Biochemist: The target is a thioester reductase (TE) domain-containing protein from Bacillaceae: MNIFLTGATGFLGGRLIQNLAREGHTLFVLARNIKKAEQLLLKTADLKGNIHIIQGDITVPDLGMNKEIQQDLANKIDVFYHMAALVKFDLDLKEELFQINFSGTKYALEAAEKMGVSHFYYVSTAYTLGKDEFAKEELHSLDRSFNNPYEESKCKAEHLCMDYKEFFNVTILRPAIIIGDSKTGEADSKFTLYGLMRSLEVFKRRFQRKGLGDRVFHLLCEEGSTQNLVPVDYVADVLSDVLQKDREDNIYHITNSKPPLSADVFQIMRDKADLDLFKLAPYDYEPNLNEEEQLLNNVVDVYKNYLNRNIVFDDSNTQELLQTLDKKPLQMDEEMIKRIIKGYHDSSSITK

The starting design is an 86-residue minibinder: LEEVEALEQQAKDRTNFSSYDDIFDFFESLEAQAIAILEARLEADGGPGNPQALKDYKNADKAVQVFLVKQEIKKDEQYEEWVANQ

Here is the predicted structure of the unmutated complex.
């Protein structure tokens, strides 16, 4: 098949490209920087698939493609994967988040229609449920409160995708918290968990410069909450596997059925990422924080709604897909988590 | 503080760096400017011997420390991005 992809130069997208190229597909990859995209994708050149890199920008009409390329692709693309997004939780980035995540999706849908696609795959997030504690594999109402503008932008983009059902089939794929490779521990520093770890590392470094390095600092986190962690290779495999099913309009939670406790993940961070000066306290401890701990918890406040909840995701569609393909569900054990956290820490220590 | 908000906007507007030293120098300059703003405000308010001026300085310093930690996080992100592009 002829497959068009946005966001394919990212860590998740690069793995999806490898999977699709092994299946013999012809791939058209949108990239802002052609040289960088070539460097990232050259190691897949030994497979049956052809990879074509197209300069563009999801934030402008026609994806910023020149008219000759637009004409060459008109009615020539079978499948469109839209993965390009900004993943930031800061409240003051709302305008940028919507330009990229909502308007960018609008431009991708318009281009996919002109390309004549039969199927559009949108990579969303499991966290479009807002403040609910249980989510079905269904479109969520926009009449709800979201934890941040990122979640809102993604949920609105889902609804926009569904408006295109009269033109092509639409599938929404909702990963939970993407982390590093389950087998190698290879990590992308842009993944959300590593943003929290980076914040802790910076706080540690700044306070060690003040001679406070042997103190223990309370990080607010409910120990009984869970972290729905999904390895990037598992997510990429599900994204390519949905292409093998003759399914009309579906929503897939790409989630962990047995997510680890926050306390267990954090203990591994302490042990494997040199963060042993931090210890967890429940959120009702907040009035007891000293001034330095108040600073710490202010800086990481953007993660609060991921550190105080245990969300259950119905992933029946994903599990049915895997079962139909004789594939095993995700089994995340302590050793896998250790490998992934160590992989991030080893790569980040080179920059210090 | 309006002066610190201007520094925050300056940090948001800067998106391209040519080297590690360029990244380091930019963020070190932001920190020095933020500290200088606080010290200038304390002196204008009557100096450290004025109890209200000192109280106002300590409160403003808390917000500035949050800003500085966030800028150092951005510095590390920019360095990681620069290394990834080499």
């Amino acid at each position: 098949m002829n497959i068009f992809l946005t966001g394919a130069t990212g860590f998740l997208g690069g793995r999806l490209i490898q999977n699709l190229a092994r299946e013999g597909h012809t791939l058209f990859v949108l990239a802002r920087n052609i040289k960088k995209a070539e460097q990232l994708l050259l190691k897949t050149a030994d497979l049956k698939g052809n990879i074509h890199i197209i300069q563009g920008d999801i934030t402008v009409p026609d994806l910023g493609m020149n008219k000759e390329i637009q004409q060459d692709l008109a009615n020539k693309i079978d499948v469109f994967y839209h993965m390009a997004a900004l993943v930031k939780f800061d409240l003051d980035l709302k305008e940028e988040l919507f330009q990229i995540n909502f308007s960018g999706t609008k431009y991708a849908l318009e281009a996919a229609e002109k390309m004549g696609v039969s199927h559009f795959y949108y990579v969303s997030t499991a966290y479009t449920l807002g403040k609910d504690e249980f989510a079905k594999e269904e479109l969520h109402s926009l009449d709800r409160s979201f934890n941040n503008p990122y979640e809102e932008s993604k949920c609105k983009a889902e609804h926009l995708c569904m408006d295109y059902k009269e033109f092509f089939n639409v599938t929404i794929l909702r990963p939970a918290i993407i982390i590093g490779d389950s087998k190698t521990g290879e990590a992308d520093s842009k993944f959300t968990l590593y943003g929290l770890m980076r914040s802790l590392e910076v706080f540690k470094r700044r306070f060690q410069r003040k001679g406070l390095g042997d103190r223990v600092f309370h990080l607010l986190c409910e120990e009984g909450s869970t972290q729905n962690l999904v390895p990037v290779d598992y997510v990429a495999d599900v994204l390519s596997d949905v292409l093998q099913k003759d399914r009309e309009d579906n929503i897939y939670h790409i989630t962990n059925s047995k997510p680890p406790l926050s306390a267990d993940v954090f203990q591994i961070m302490r042990d494997k990422a040199d963060l042993d000066l931090f210890k967890l306290a429940p959120y009702d401890y907040e009035p007891n924080l000293n001034e330095e701990e108040q600073l710490l918890n202010n800086v990481v406040d953007v993660y609060k709604n991921y550190l105080n909840r245990n969300i259950v995701f119905d992933d029946s569609n994903t599990q049915e897909l895997l079962q139909t393909l004789d594939k095993k569900p995700l089994q995340m054990d302590e050793e896998m988590i250790k490998r992934i956290i160590k992989g991030y820490h080893d790569s980040s220590s080179i920059t210090k | 503080l309006e002066e610190v908000e201007a520094l925050e906007q300056q940090a948001k507007d800067r998106t391209n760096f040519s080297s590690y030293d360029d990244i380091f120098d930019f963020f070190e300059s932001l920190e020095a400017q933020a500290i200088a703003i606080l010290e200038a405000r304390l002196e204008a308010d009557g100096g450290p011997g004025n109890p209200q001026a000192l109280k106002d300085y300590k409160n403003a310093d808390k917000a500035v420390q949050v800003f500085l930690v966030k800028q150092e996080i951005k510095k590390d992100e920019q360095y990681e991005e620069w290394v990834a592009n080499q």

How does it sit?

Structural biologist: All structures and binding outcomes here are computed, not measured. The binder docks mainly through helix 3. Its Val66, Val69 and Ile73 meet a patch that includes target Val202, Leu295 and Val299. Acidic residues farther along the helix face target Arg198 and Arg205, while binder Lys62 pairs with target Glu291.

Biochemist: Would arginine in place of Glu72 give me a better binder?

Structural biologist: No, an equivalent one is predicted. This helix 3 glutamate forms salt bridges with target Arg205, Arg206 and Arg209. Arginine gives them up and brings like charge near Arg205, but still rests against target Val202. Those bridges apparently add little net benefit.

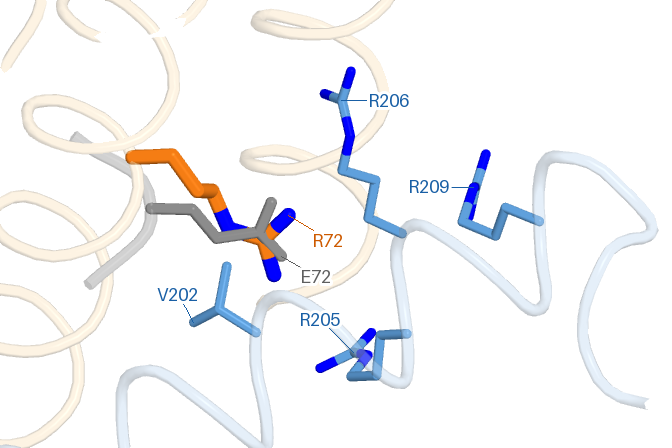
Arginine (orange) in place of binder Glu72 (gray), with target Val202, Arg205, Arg206 and Arg209 in blue. Only one of the repeated predictions is pictured each time, with dashes for its possible hydrogen bonds; the description keeps to bonds found in a majority of the models.

Biochemist: Does aspartate in place of Val69 count as a gain-of-binding mutation?

Structural biologist: No, it is predicted to lose a great deal of binding. Valine nestles against target Arg206, Leu295 and Val299, whereas the variant cannot be placed reliably. Burying a carboxylate in this largely nonpolar spot is probably costly.

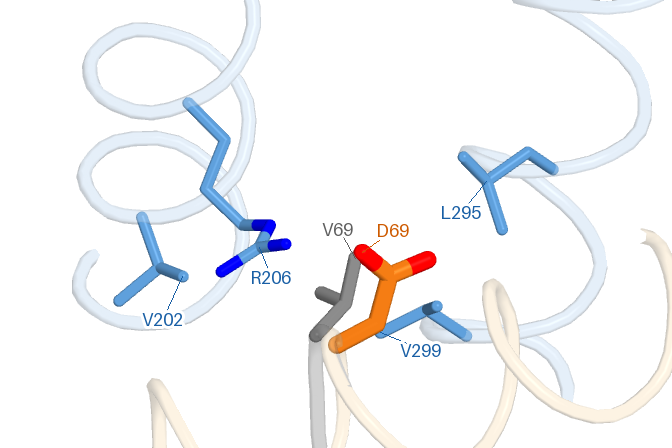
Aspartate in place of binder Val69, overlaid on the earlier pose, with target Val202, Arg206, Leu295 and Val299.

Biochemist: Could arginine in place of Lys12 cost the binder some grip?

Structural biologist: No, the modelled grip stays about the same. This helix 1 lysine forms a salt bridge with target Asp92, which arginine only grazes, so the pairing seems peripheral.

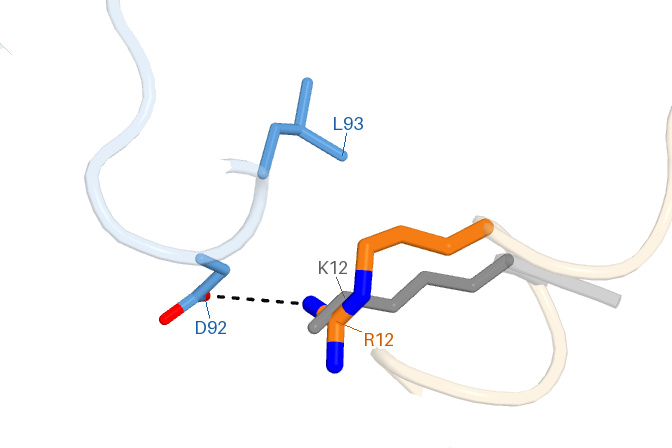
Arginine in place of binder Lys12, with target Asp92 and Leu93.

Biochemist: With histidine in place of Ile73, is binding tighter or looser?

Structural biologist: Far looser, by prediction. Isoleucine fits against target Arg198, Ser199 and Val202, and with histidine no dependable pose emerges. A flat, polar ring is probably a poor substitute for branched hydrocarbon here.

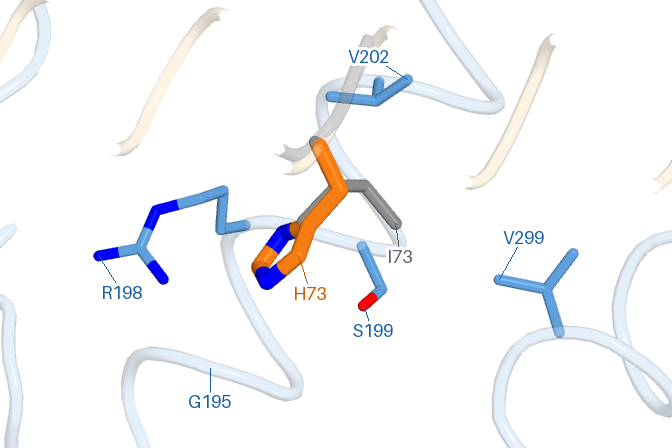
Histidine in place of binder Ile73, overlaid on the earlier pose, with target Arg198, Ser199 and Val202.

Biochemist: Does threonine in place of Val66 make a poorer binder?

Structural biologist: No, a better one is predicted, and it becomes the current lead. Valine presses on target Leu295 and Asn298, while threonine only brushes Leu295 and Val299. Nearby, binder Val69 gains contact with target Phe203, and binder Lys70 with target Val299. Binder Gln65 trades packing on target Leu295 for a hydrogen bond to target Arg206, which loses its bridge to binder Glu31. Threonine is about valine's size but more polar, and the benefit may come from how its neighbours settle.

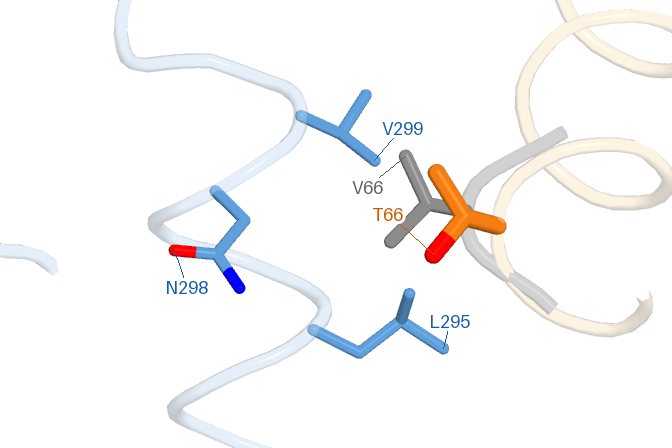
Threonine in place of binder Val66, with target Leu295, Asn298 and Val299.

Biochemist: Would ordering leucine in place of Lys62 get me a better binder than I have now?

Structural biologist: No, a far worse one is predicted. In the current lead Lys62 has no steady partner, and leucine reaches target Leu295. However, the binder's new Gln65, Val69 and Lys70 contacts disappear, and several starting contacts return. The mutation may undo the seating that threonine allows.

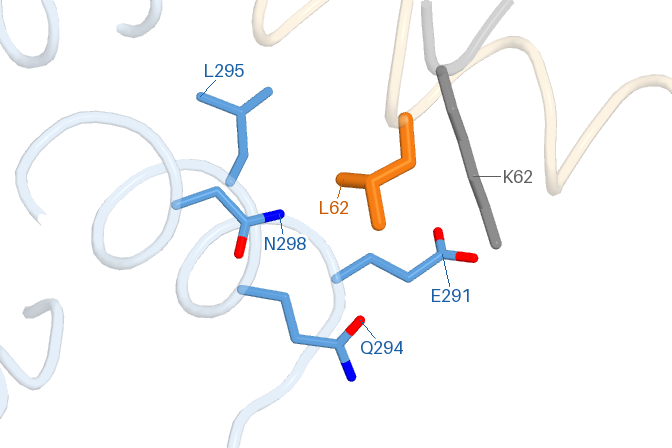
Leucine in place of binder Lys62, with target Glu291, Gln294, Leu295 and Asn298.

Biochemist: Should tryptophan in place of Val69 be considered a gain-of-binding variant?

Structural biologist: No, computed binding falls sharply. Valine now sits among target Phe203, Arg206 and Val299, and the variant has no trustworthy pose. Tryptophan is hydrophobic too, but probably too bulky for that space.

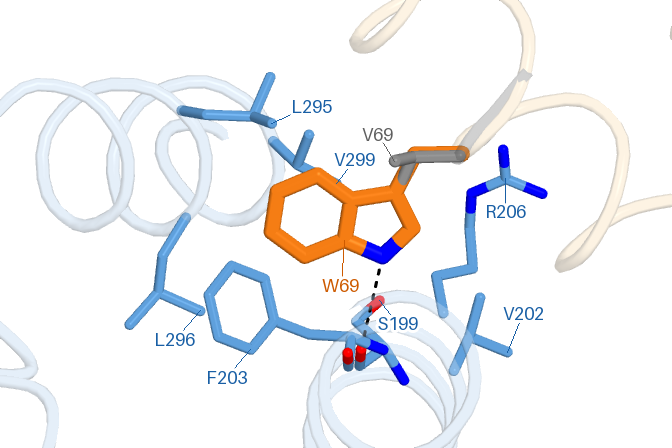
Tryptophan in place of binder Val69, with target Phe203, Arg206, Leu295 and Val299.

Biochemist: Could tyrosine in place of Leu68 loosen the grip?

Structural biologist: No, the predicted grip is much as before. This helix 3 leucine only skims target Arg206, and tyrosine finds no lasting contact, which may explain the tolerance. Elsewhere, binder Phe24 and Asp25 pick up target Arg209, while binder Lys12 and Glu72 each lose a salt bridge.

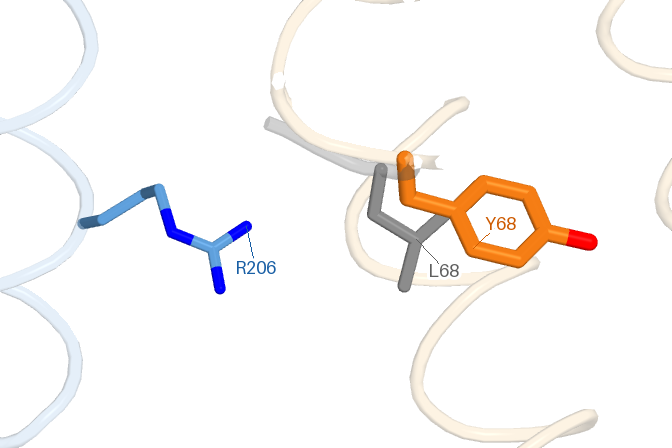
Tyrosine in place of binder Leu68, with target Arg206.

Biochemist: Relative to the current lead, does glutamate in place of Val69 make binding tighter or looser?

Structural biologist: Much looser is the prediction, with no reliable placement of the binder. Despite target Arg206 nearby, an acid presumably cannot replace valine's nonpolar fit against target Phe203 and Val299. That agrees with the aspartate variant.

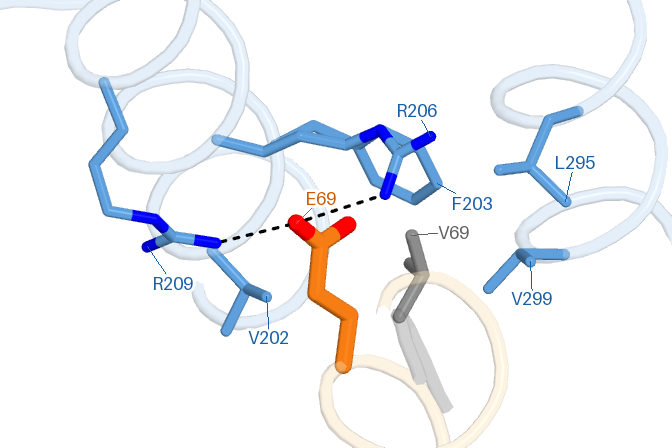
Glutamate in place of binder Val69, with target Phe203, Arg206 and Val299.

Biochemist: Is the variant with lysine in place of Asp76 a poorer binder?

Structural biologist: Yes, it is expected to be far poorer. This helix 3 aspartate bridges to target Arg205 and lies against target Arg198 and Thr351. The variant's pose is uncertain, but repulsion between lysine and those arginines is a plausible cause.

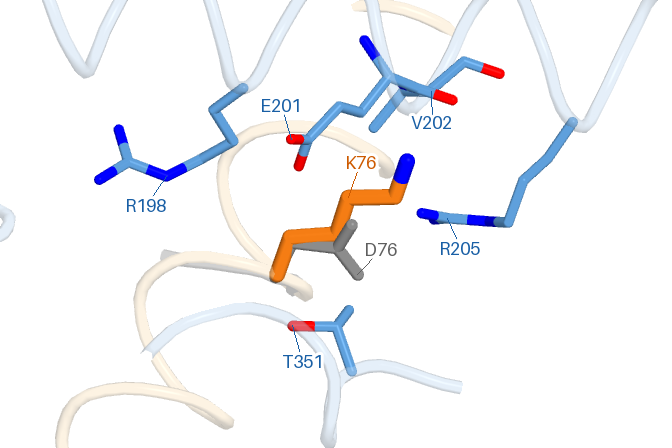
Lysine in place of binder Asp76, overlaid on the earlier pose, with target Arg198, Arg205 and Thr351.

Biochemist: Would tyrosine in place of Lys70 give me a better binder?

Structural biologist: No, a worse one is predicted. Either side chain reaches from helix 3 to target Val299. With tyrosine, target Arg198 loses its packing with binder Ile73 and bridges to binder Glu77, while binder Lys62 pairs with target Glu291. The lost packing may outweigh those bridges, though the contacts don't settle it.

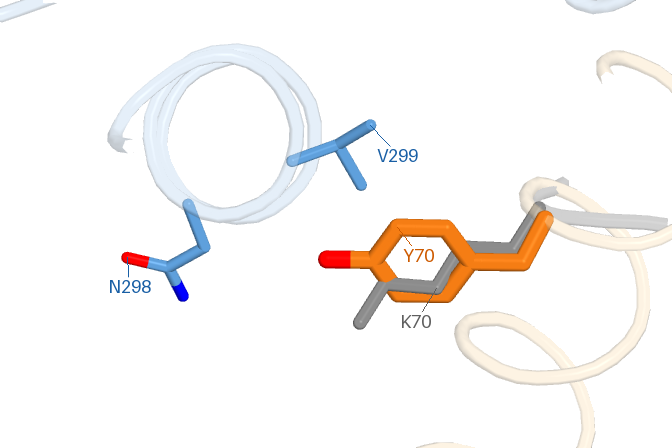
Tyrosine in place of binder Lys70, with target Asn298 and Val299.

Biochemist: Is lysine in place of Asp61 a gain-of-binding mutation?

Structural biologist: Yes, it gains predicted binding and joins Thr66 in the current lead. This helix 3 aspartate has no steady partner, whereas lysine forms a salt bridge with target Glu291. The pose also shifts. Binder Tyr20, Asp21 and Phe24 engage target Ile350, Arg209 and Arg206, respectively. Binder Gln65 and Val69 let go of target Arg206, and binder Lys12 of target Asp92. The new charge pair probably helps, but its effect can't be separated from the shift.

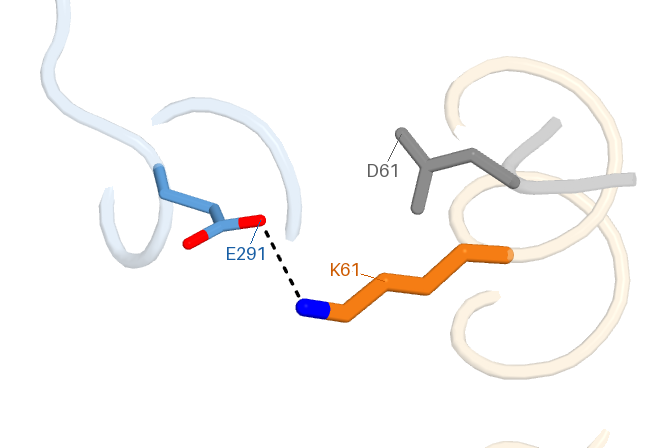
Lysine in place of binder Asp61, with the old binder overlaid on the new pose beside target Glu291.

Biochemist: Could glutamine in place of Glu80 cost some grip?

Structural biologist: No, the computed grip holds about level. Late in helix 3, glutamate bridges to target Arg198 and hydrogen-bonds to the backbone of target Ser349. Glutamine instead hydrogen-bonds to Arg198, so a neutral polar contact seems sufficient.

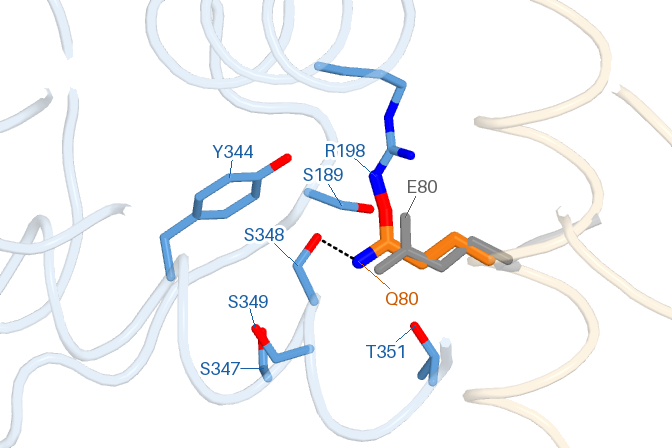
Glutamine in place of binder Glu80, with target Ser189, Arg198 and Ser349.

Biochemist: Is the variant with lysine in place of Glu72 tighter or looser than the current lead?

Structural biologist: Neither, as predicted affinity roughly matches. Both residues lean on target Val202. Binder Asp76 loses its bridges to target Arg198 and Arg205, while binder Asp21 and Glu28 gain bridges to target Arg205 and Arg209, perhaps compensating. As with arginine, position 72 tolerates charge reversal.

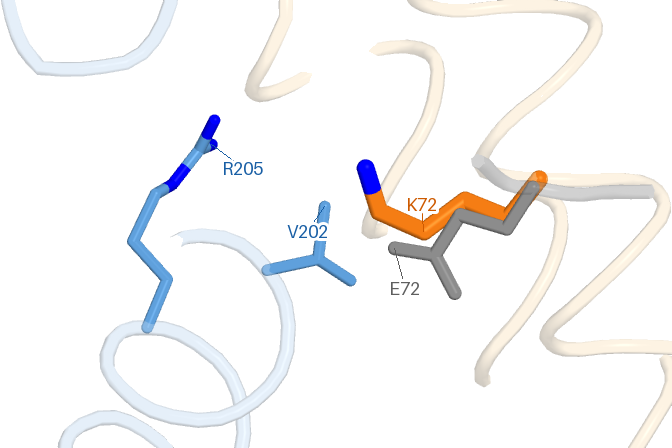
Lysine in place of binder Glu72, with target Val202 and Arg205.

Biochemist: With Lys61 present, does leucine in place of Lys62 make a poorer binder?

Structural biologist: No, a better one is predicted, and it becomes the current lead. Here lysine lies against target Asn298. Leucine keeps that contact and adds target Leu295, a natural hydrophobic partner. Earlier, this same mutation disrupts neighbouring contacts, but now they hold. Binder Lys61 is the only sequence difference, so its salt bridge or the shifted pose probably lets leucine fit.

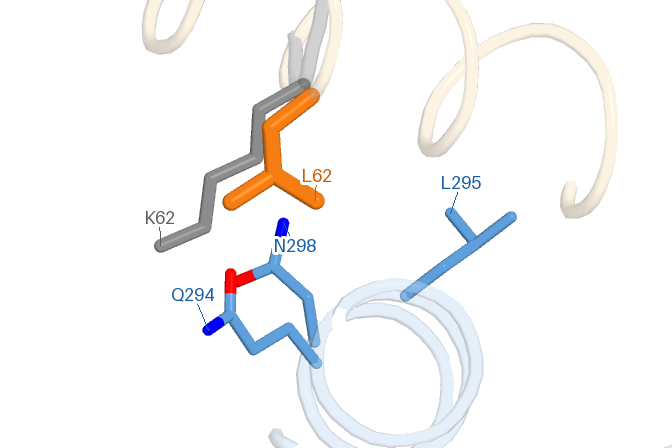
Leucine in place of binder Lys62, with target Gln294, Leu295 and Asn298.

Biochemist: Would ordering glutamate in place of Gln65 improve on what I have now?

Structural biologist: No, modelled binding is equivalent. Both residues rest on target Leu295 from helix 3, suggesting that their shared shape matters more than charge.

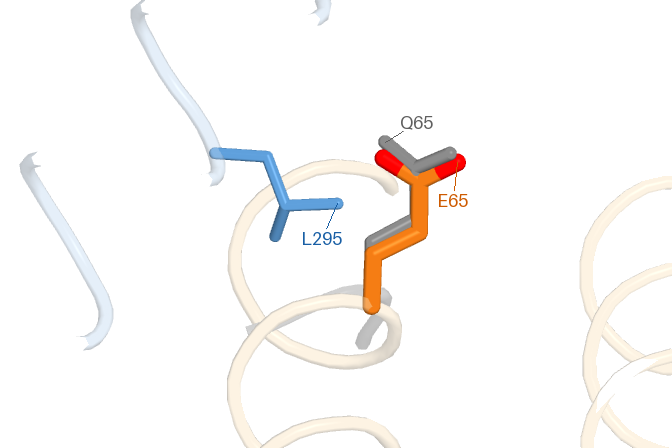
Glutamate in place of binder Gln65, with target Leu295.

Biochemist: Which design is best overall?

Structural biologist: The one carrying Lys61, Leu62 and Thr66: LEEVEALEQQAKDRTNFSSYDDIFDFFESLEAQAIAILEARLEADGGPGNPQALKDYKNAKLAVQTFLVKQEIKKDEQYEEWVANQ

It is predicted to bind far better than the start, with a confidently modelled interface. Binder Thr66 now hydrogen-bonds to target Asn298, and helix 2 supports helix 3 by engaging target Arg206 and Arg209.

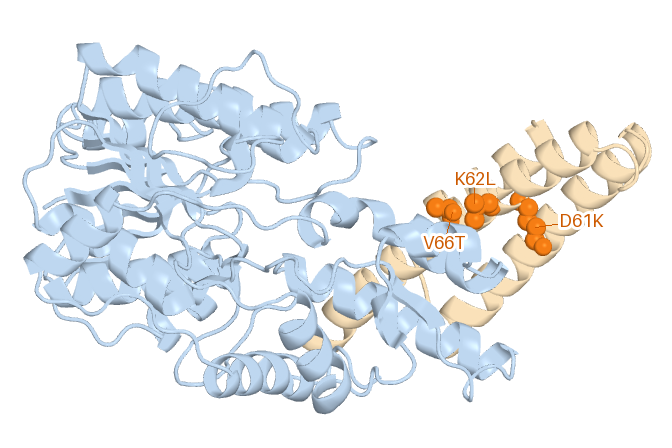
The final complex, with the target pale blue, the binder pale orange and side chains that differ from the start as orange spheres.

Biochemist: So what does this target want from a binder?

Structural biologist: The predictions favor a helix centred on branched nonpolar residues, with binder Val69 against target Phe203 and Val299, and binder Ile73 against target Arg198, Ser199 and Val202. On one side they favor lysine at 61 for target Glu291, small polar threonine at 66 for target Asn298, and leucine at 62 for target Leu295, provided Lys61 is present. On the other, they favor keeping the acid at 76, facing target Arg198 and Arg205.

Binder positions 12, 65, 68, 72 and 80 tolerate the substitutions tried, so a visible salt bridge need not be an important one. The predictions argue against acids or great bulk at 69, histidine at 73, tyrosine at 70 and lysine at 76.